# Minibinder mutations against a Pseudomonas reductase

The target is the rhamnolipids biosynthesis 3-oxoacyl-[acyl-carrier-protein] reductase of Pseudomonas.

Target sequence: MHPYFSLQGRTALVTGGTRGIGKMIAKAFVEAGARVYICARDPDACQQVAEELAAFGECRGLAANLANEEGVQQLAATLGQQLDSLDLLVNNAGTTWGAPLESYPAKGWEKVMQLNVTSVFSCIQQLLPLLRRAGSAAHPARIINIGSVAGISSFGEQAYAYGPSKAALHQMSRILARELVSQHINVNVIAPGRFPSKMTQHIGNDEQALAEDVALIPMKRWGREEEMAALAISLASTAGAYMTGNIIPLDGGFSL

Starting minibinder: GYVVEEPLEFLIQPGDDVEERLEEIAEGVLEFFEEEGVDVDLTLDDVVEKLRKAYDEAIERRELYGKEKEVSYFIIEDDDGNENNVRLTVR

Structure prediction before any mutation:
């Protein structure tokens, strides 16, 4: 791998790293030479995925419930005991809640905002000592927040809290990027559109359903795992060292 | 259990045998949770009932608002108390 894109010698944490986009990024970072920690709530999933990714390099799993302050504190404490520094933080853990407008519950708002916004801030806050120790003018530490096209576009069929939570995450990321740049920590957002996953397989495997789903995407297709991998590696490596405060759609033009 | 950012998604199209399709989707929902190791205390019939309710709600809104498709969600709670979103799109 060209030196500009290598993550050799870097240590990363990927939250929500056991499936979907988080797993794609965790795998990409392992293959690029990073030592990767993945976390998710389910300890068995963490162990299983970490063992799977260990075939490509160094990967360990940590069970963590990031839906509350105590879970974030425990994760940070565990990592502080195992690591001197943290080069890369990917905040991918998130949730949604769907319901009709007339009956959309306050609980849905509370859960979505807590995990997608407040817990991301708390995770950055609690890991800041480790990020500061890794960051330097030559090689800044990297925070990559996984946003969404739902935070940019007005599409959000019955997921009324999700879009606003991702818009809030996008703006919070810009604020933190401005503040943390003097501490040699870059903050960027990947805002994905549609990607294949186990959650979407019944749409992706149906030719007519897929054609309808991509009809509003200018490129007329979903994103590919290697496209997510390449962008995440670019932001994390030398290639991304001069990038901070960016909200980067990876959506085939959906959010235009 | 785990927290799921994306809902588990399915589609019912014009011309589908709705009864057969609801049963197929319910099987897919239970298969997904089994493959993920997520324990749910629901039978196939329980999931079909949730899907039928979601389908009826989507049809009612589609007819009321004159749309070509509607979306309806329902939630399956696992044994750990996590809410898992299932998203049904009806054309």
């Amino acid at each position: 791998m060209h030196p500009y894109f290598s993550l050799q010698g870097r240590t990363a944490l990927v939250t929500g790293g056991t499936r979907g986009i988080g797993k794609m990024i965790a795998k990409a970072f392992v293959e690029a030479g990073a030592r990767v920690y993945i976390c998710a709530r389910d300890p068995d999933a963490c162990q299983q995925v970490a063992e799977e990714l260990a075939a490509f390099g160094e990967c360990r799993g940590l069970a963590a419930n990031l839906a509350n302050e105590e879970g974030v504190q425990q994760l940070a404490a565990t990592l502080g005991q195992q690591l001197d520094s943290l080069d890369l933080l990917v905040n991918n853990a998130g949730t949604t809640w769907g319901a009709p407008l007339e009956s959309y519950p306050a609980k849905g708002w509370e859960k979505v905002m807590q995990l997608n916004v407040t817990s991301v801030f708390s995770c950055i806050q609690q890991l800041l000592p480790l990020l500061r120790r890794a960051g330097s003018a030559a090689h800044p530490a990297r925070i990559i927040n996984i946003g969404s096209v739902a935070g940019i576009s007005s599409f959000g069929e019955q997921a009324y809290a999700y879009g606003p939570s991702k818009a809030a995450l996008h703006q919070m990321s810009r604020i933190l990027a401005r503040e943390l740049v003097s501490q040699h920590i870059n903050v960027n957002v990947i805002a994905p559109g549609r990607f294949p996953s186990k959650m979407t397989q019944h749409i992706g495997n149906d030719e007519q359903a897929l054609a309808e789903d991509v009809a509003l995407i200018p490129m007329k297709r979903w994103g590919r795992e290697e496209e997510m991998a390449a962008l995440a590696i670019s932001l994390a490596s030398t290639a991304g060292a001069y990038m901070t405060g960016n909200i980067i759609p990876l959506d085939g033009g959906f959010s235009l | 259990g785990y927290v799921v950012e994306e809902p588990l998604e399915f589609l019912i199209q014009p011309g589908d045998d709705v009864e057969e399709r609801l049963e197929e989707i319910a099987e897919g929902v239970l298969e997904f949770f089994e493959e993920e190791g997520v324990d749910v205390d629901l039978t196939l019939d329980d999931v079909v009932e949730k899907l039928r309710k979601a389908y009826d709600e989507a049809i009612e809104r589609r007819e009321l608002y004159g749309k070509e498709k509607e979306v309806s969600y329902f939630i399956i709670e696992d044994d750990d108390g996590n809410e898992n979103n299932v998203r049904l799109t009806v054309r």

All structures and effects on binding described here are computed predictions, untested by experiment.

Candidate 1. Phe10→His changes a residue on the binder's first strand that rests against target His202. The candidate ranks far lower and is dropped. It has no reliably modeled pose, which suggests that the smaller, more polar imidazole is a poor substitute for the phenyl ring.

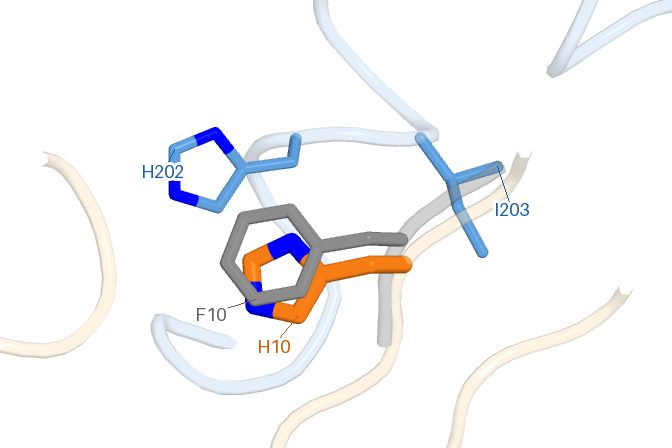
Phe10→His, with the old side chain in gray, the new one in orange, and target His202 and Ile203 in blue. Each close-up shows one of several predicted models, with close polar atoms joined by dashes; a bond that most other predictions lack is treated as absent in the text.

Candidate 2. Gln13→Leu + Asn85→Gln alters a loop residue touching target Gln208 and a third-strand residue hydrogen-bonded to the backbone of target Thr96 and Gly98. The pair comes out ahead in the prediction and becomes the working design. Leu13 touches target Gln208 and Glu212, while Gln85 keeps the Gly98 bond and lies against target Trp97 and Gly98. Elsewhere, binder Arg61 gains a salt bridge to target Glu102, and binder Glu5 leaves target Tyr162 and Lys166. Broader packing may help, but neither mutation can be credited alone.

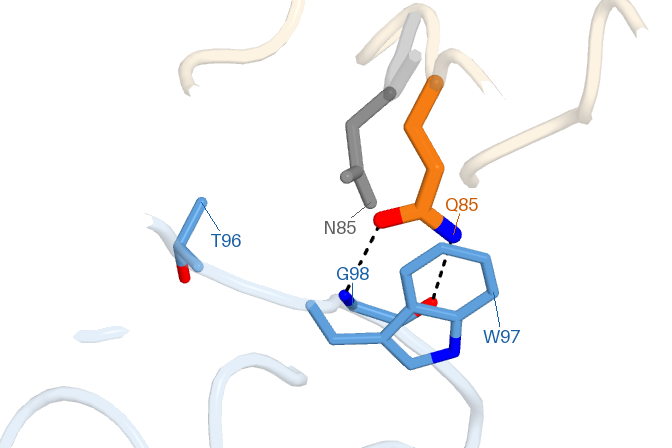
Asn85→Gln beside target Thr96, Trp97 and Gly98.

Candidate 3. Tyr2→Ile replaces a loop residue that hydrogen-bonds to target Arg19 and contacts target Asp42. The ranking is about the same, and Tyr2 stays. Isoleucine only grazes both residues, so these contacts probably contribute little.

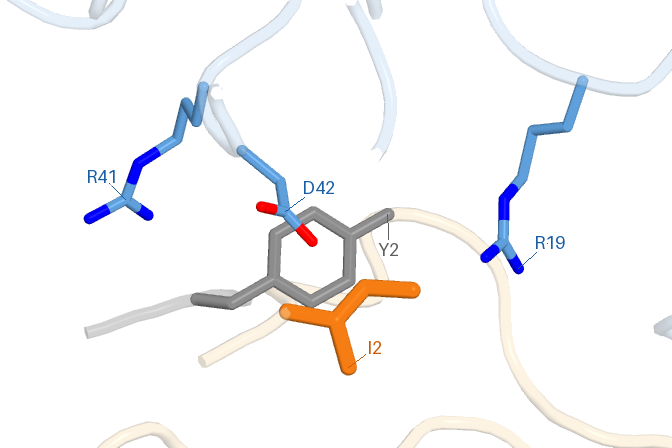
Tyr2→Ile near target Arg19, Arg41 and Asp42.

Candidate 4. Arg61→Asn, in the second helix, replaces the salt-bridge partner of target Glu102. It comes out level with the working design and is not kept. Asn61 makes no lasting target contact, and binder Val71 loses its backbone hydrogen bond to target Gln158. Both interactions appear dispensable.

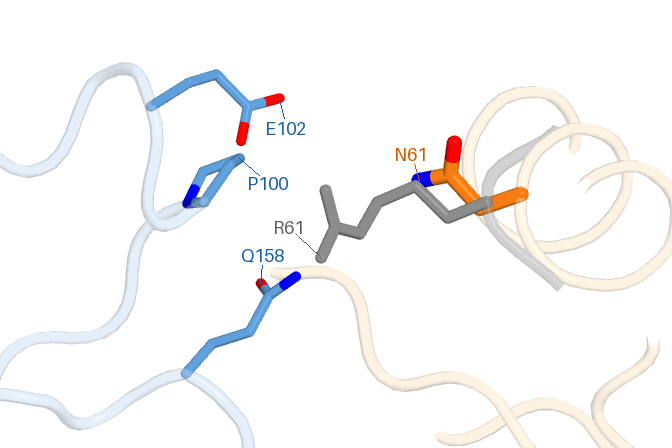
Arg61→Asn with target Pro100, Glu102 and Gln158.

Candidate 5. Pro7→Phe puts an aromatic ring at a loop position touching target Thr96. The prediction hardly moves, so proline remains. Phe7 also reaches target Trp97 and Gly98, but binder Glu5 loses a backbone hydrogen bond to target Thr95, possibly offsetting the added packing.

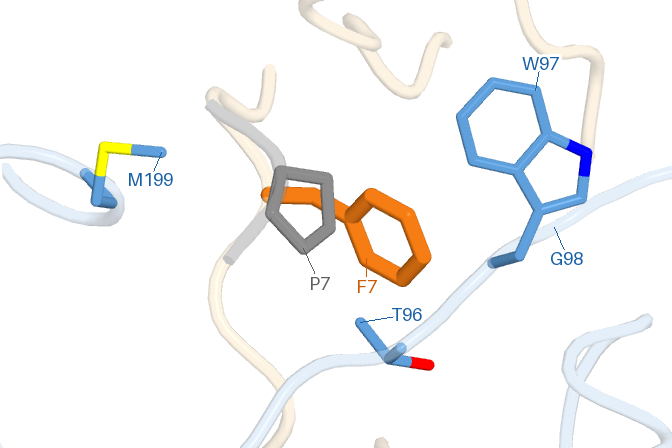
Pro7→Phe with target Thr96, Trp97, Gly98 and Met199.

Candidate 6. Leu13→Arg introduces a charge where leucine lies against target Gln208 and Glu212. It ranks lower and is set aside. Arginine keeps both contacts and adds a salt bridge to target Asp206 and a hydrogen bond to Gln208. These may not repay the cost of ordering and partly desolvating a long, charged side chain.

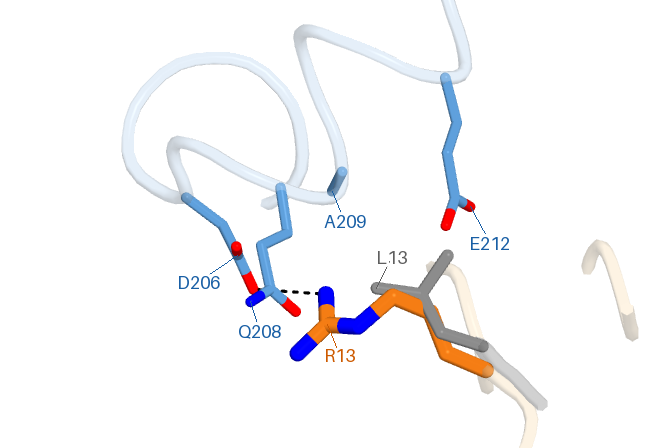
Leu13→Arg among target Asp206, Gln208, Ala209 and Glu212.

Candidate 7. Leu13→His + Glu36→Asp changes the same leucine and shortens a first-helix residue that forms salt bridges with target Arg19 and Lys198. The pair comes out behind, leaving the working design unchanged. His13 hydrogen-bonds to target Asp206 but loses Glu212, and Asp36 reaches only Arg19. Either loss could explain the decline.

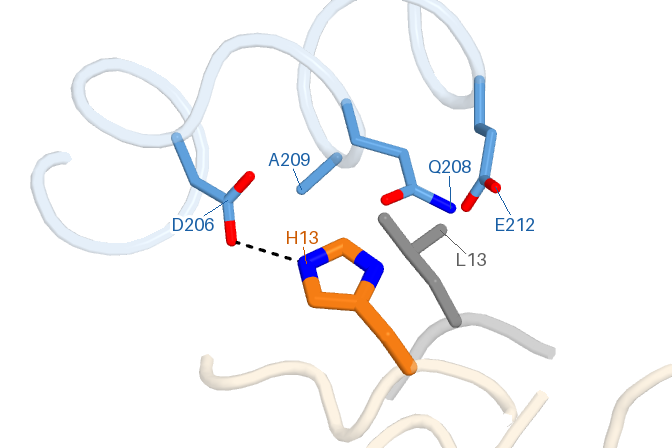
Leu13→His with target Asp206, Gln208, Ala209 and Glu212.

Candidate 8. Glu70→Leu removes a second-strand charge that only brushes target Gln158. The candidate ranks about the same and is not carried forward. Leu70 makes similarly faint contact with target Glu157, so it probably buries too little surface to matter.

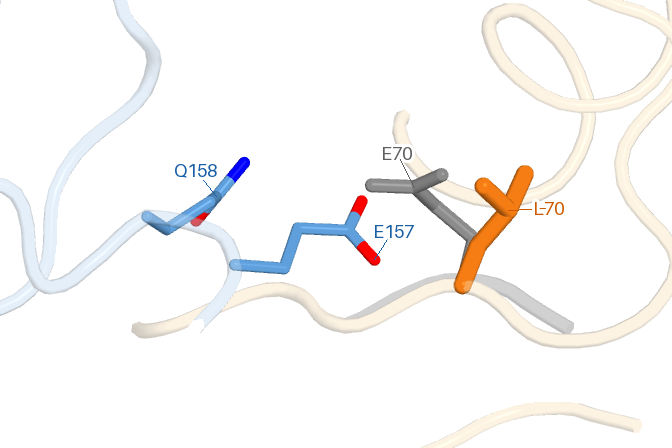
Glu70→Leu near target Glu157 and Gln158.

Candidate 9. Tyr73→Arg replaces a second-strand ring lying against target Gly98 and Gln158. It falls behind in the prediction, and tyrosine stays. Arg73 keeps Gly98 and hydrogen-bonds to the backbone of target Glu157, but loses the Gln158 packing, while binder Pro7 parts from target Thr96. A broad aromatic face seems to suit these target loops better than a flexible cation.

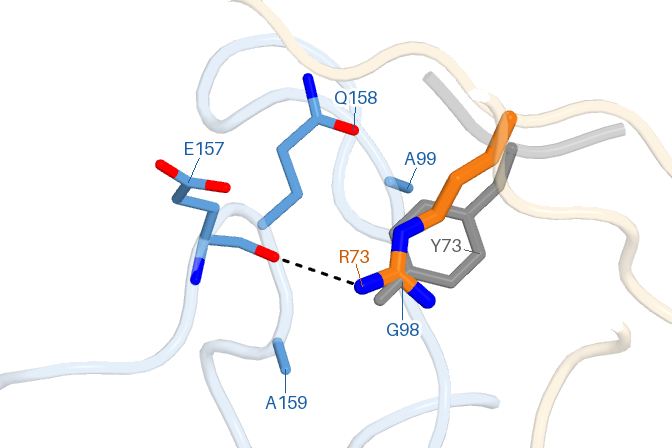
Tyr73→Arg beside target Gly98, Glu157 and Gln158.

Candidate 10. Glu6→Phe + Glu83→Tyr makes two acidic residues aromatic. Glu6, in a loop, scarcely meets target Met199, while Glu83, on the third strand, contacts target Trp97 and forms a salt bridge with target Lys107. The candidate ranks far lower and is discarded. Its placement is too uncertain to assign contacts. The removed charges or the added bulk could be responsible, and the two mutations cannot be separated.

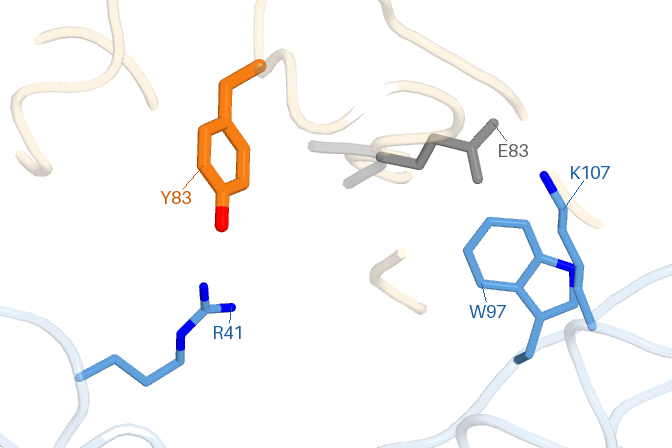
Glu83→Tyr, laid onto the working design's pose, with target Arg41, Trp97 and Lys107.

Candidate 11. Val4→Leu lengthens a loop side chain in contact with target Met199. It ranks higher and becomes the working design. Leu4 keeps that partner, while binder Val71 gains packing against target Gln158 and binder Tyr73 bonds to the backbone of target Glu157. Leucine's extra reach may fit the methionine better and let the binder settle slightly differently.

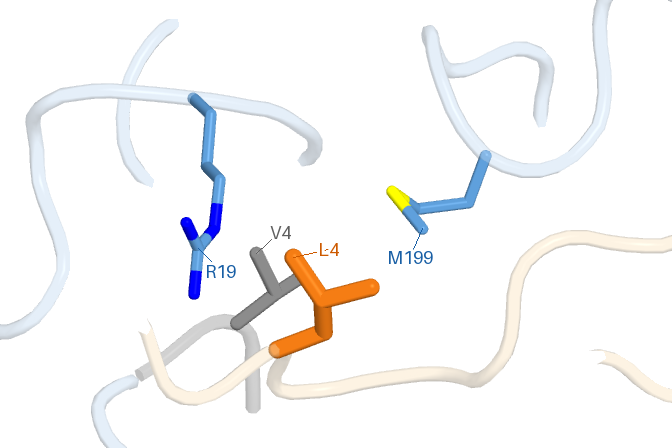
Val4→Leu with target Arg19 and Met199.

Candidate 12. Phe10→His + Glu70→Arg changes the ring against target His202 and a glutamate that now hydrogen-bonds to target Gln158. The prediction puts the pair behind, and neither is kept. His10 still meets His202, Arg70 only skims target Glu157, and binder Lys69 loses its salt bridge to Glu157. Histidine is a plausible cause given candidate 1, though arginine may contribute.

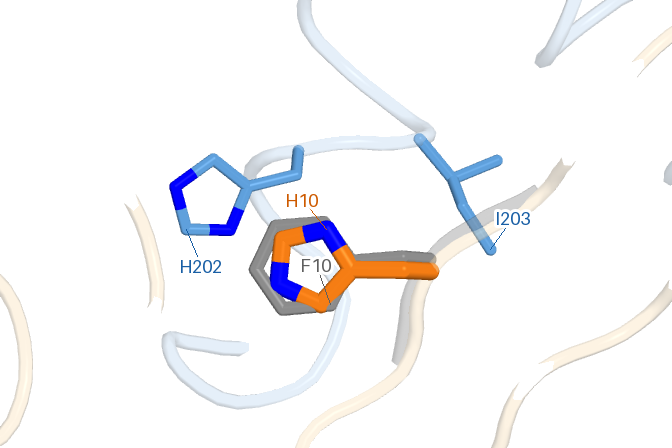
Phe10→His beside target His202 and Ile203.

Candidate 13. Leu13→His + Glu35→Tyr replaces the leucine against target Gln208 and Glu212, along with a first-helix residue lacking stable target contacts. This candidate ranks far lower and is dropped. His13 again bonds to target Asp206 and gives up Glu212, while Tyr35 hardly reaches target Lys198. Losing leucine probably hurts, but the contacts do not explain the size of the fall.

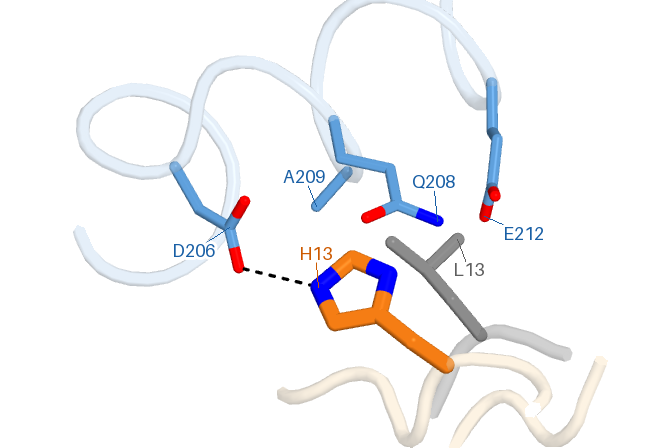
Leu13→His near target Asp206, Gln208, Ala209 and Glu212.

Candidate 14. Glu5→Asp + Val71→Ala shortens two side chains. Loop residue Glu5 touches target Gly94 and Thr95 and pairs backbone to backbone with Thr96, while second-strand Val71 rests on target Glu157 and Gln158. The result is roughly a tie, and the working design stands. Asp5 keeps the backbone pairing and gains a salt bridge to target Arg41. Ala71 loses the packing but retains a backbone bond to Gln158. The preserved main-chain bonds may explain the tolerance.

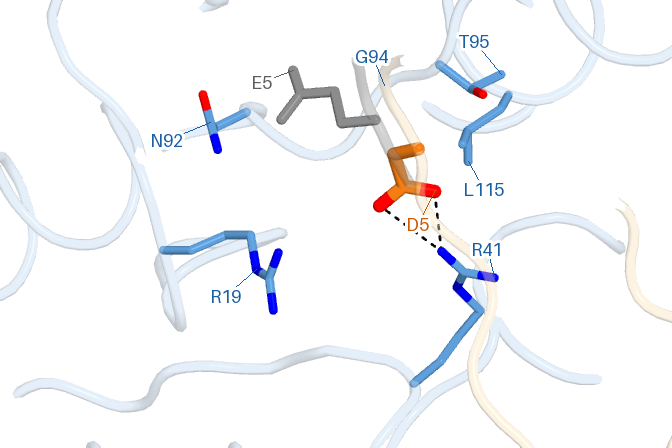
Glu5→Asp with target Arg41, Gly94 and Thr95.

Candidate 15. Val3→Pro changes a loop residue lying against target Arg41. It comes out ahead and is adopted into the working design. Pro3 keeps that contact, and binder Tyr2 trades its hydrogen bond to target Arg19 for packing against target Arg41, Asp42 and Pro43. Proline restricts the backbone and may hold the N-terminal loop in a suitable shape.

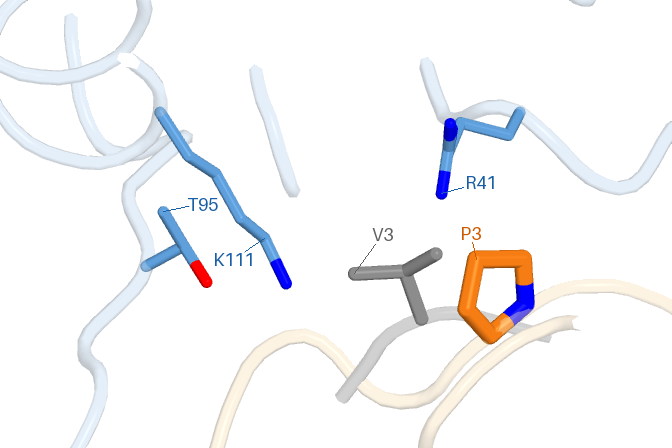
Val3→Pro near target Arg41, Thr95 and Lys111.

Candidate 16. Lys69→Arg exchanges cations at a loop position paired with target Glu157. The ranking is essentially unchanged, so lysine stays. Arginine forms the same salt bridge, suggesting that either positive group serves.

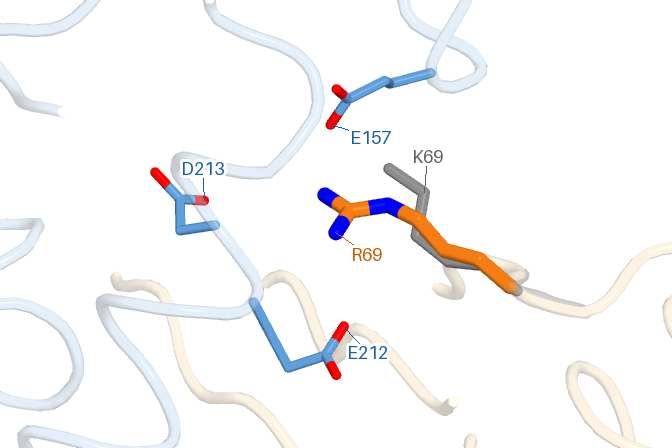
Lys69→Arg with target Glu157, Glu212 and Asp213.

Candidate 17. Glu63→Lys + Tyr73→Trp reverses a second-helix charge with no persistent target contact and enlarges the ring that touches target Gly98 and Gln158 and bonds to the Glu157 backbone. The pair comes out about even and is not adopted. Lys63 finds no partner. Trp73 keeps tyrosine's contacts and spreads onto target Thr96, Trp97 and Ala159, so tyrosine may already supply the packing that matters.

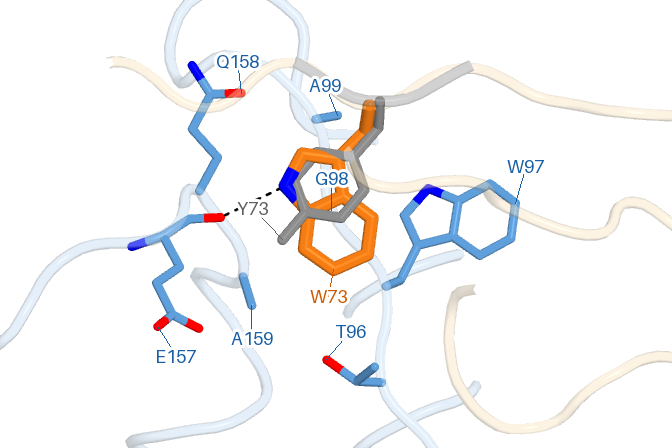
Tyr73→Trp among target Thr96, Trp97, Gly98, Glu157, Gln158 and Ala159.

The best design overall is candidate 15, which carries Val3→Pro + Val4→Leu + Gln13→Leu + Asn85→Gln. It ranks far higher than the starting design, and its interface is modeled with confidence.

Final sequence: GYPLEEPLEFLILPGDDVEERLEEIAEGVLEFFEEEGVDVDLTLDDVVEKLRKAYDEAIERRELYGKEKEVSYFIIEDDDGNENQVRLTVR

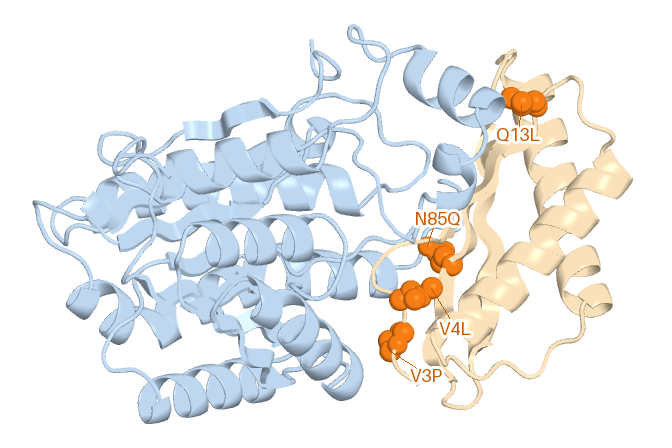
The final complex, with the target in pale blue, the binder in pale orange and the mutated side chains as orange spheres.

The predictions favor nonpolar binder side chains along the target stretch from Met199 to Glu212: Leu4 against Met199, Phe10 against His202, and Leu13 against Gln208 and Glu212. They also favor proline at binder position 3, beside target Arg41, and an aromatic ring at position 73, against target Gly98 and Gln158. Gln85 appears to suit target Trp97 and Gly98, although its effect is not separated from that of Leu13. Binder Glu36 and Glu83 face positive target residues and seem worth keeping, on the evidence of paired mutations only.

The predictions disfavor histidine at binder position 10, arginine at 13 or 73, and probably histidine at 13. They are largely indifferent to the substitutions tried at positions 2, 7, 61 and 69, and an added salt bridge or a wider contact patch does not by itself make a design rank higher.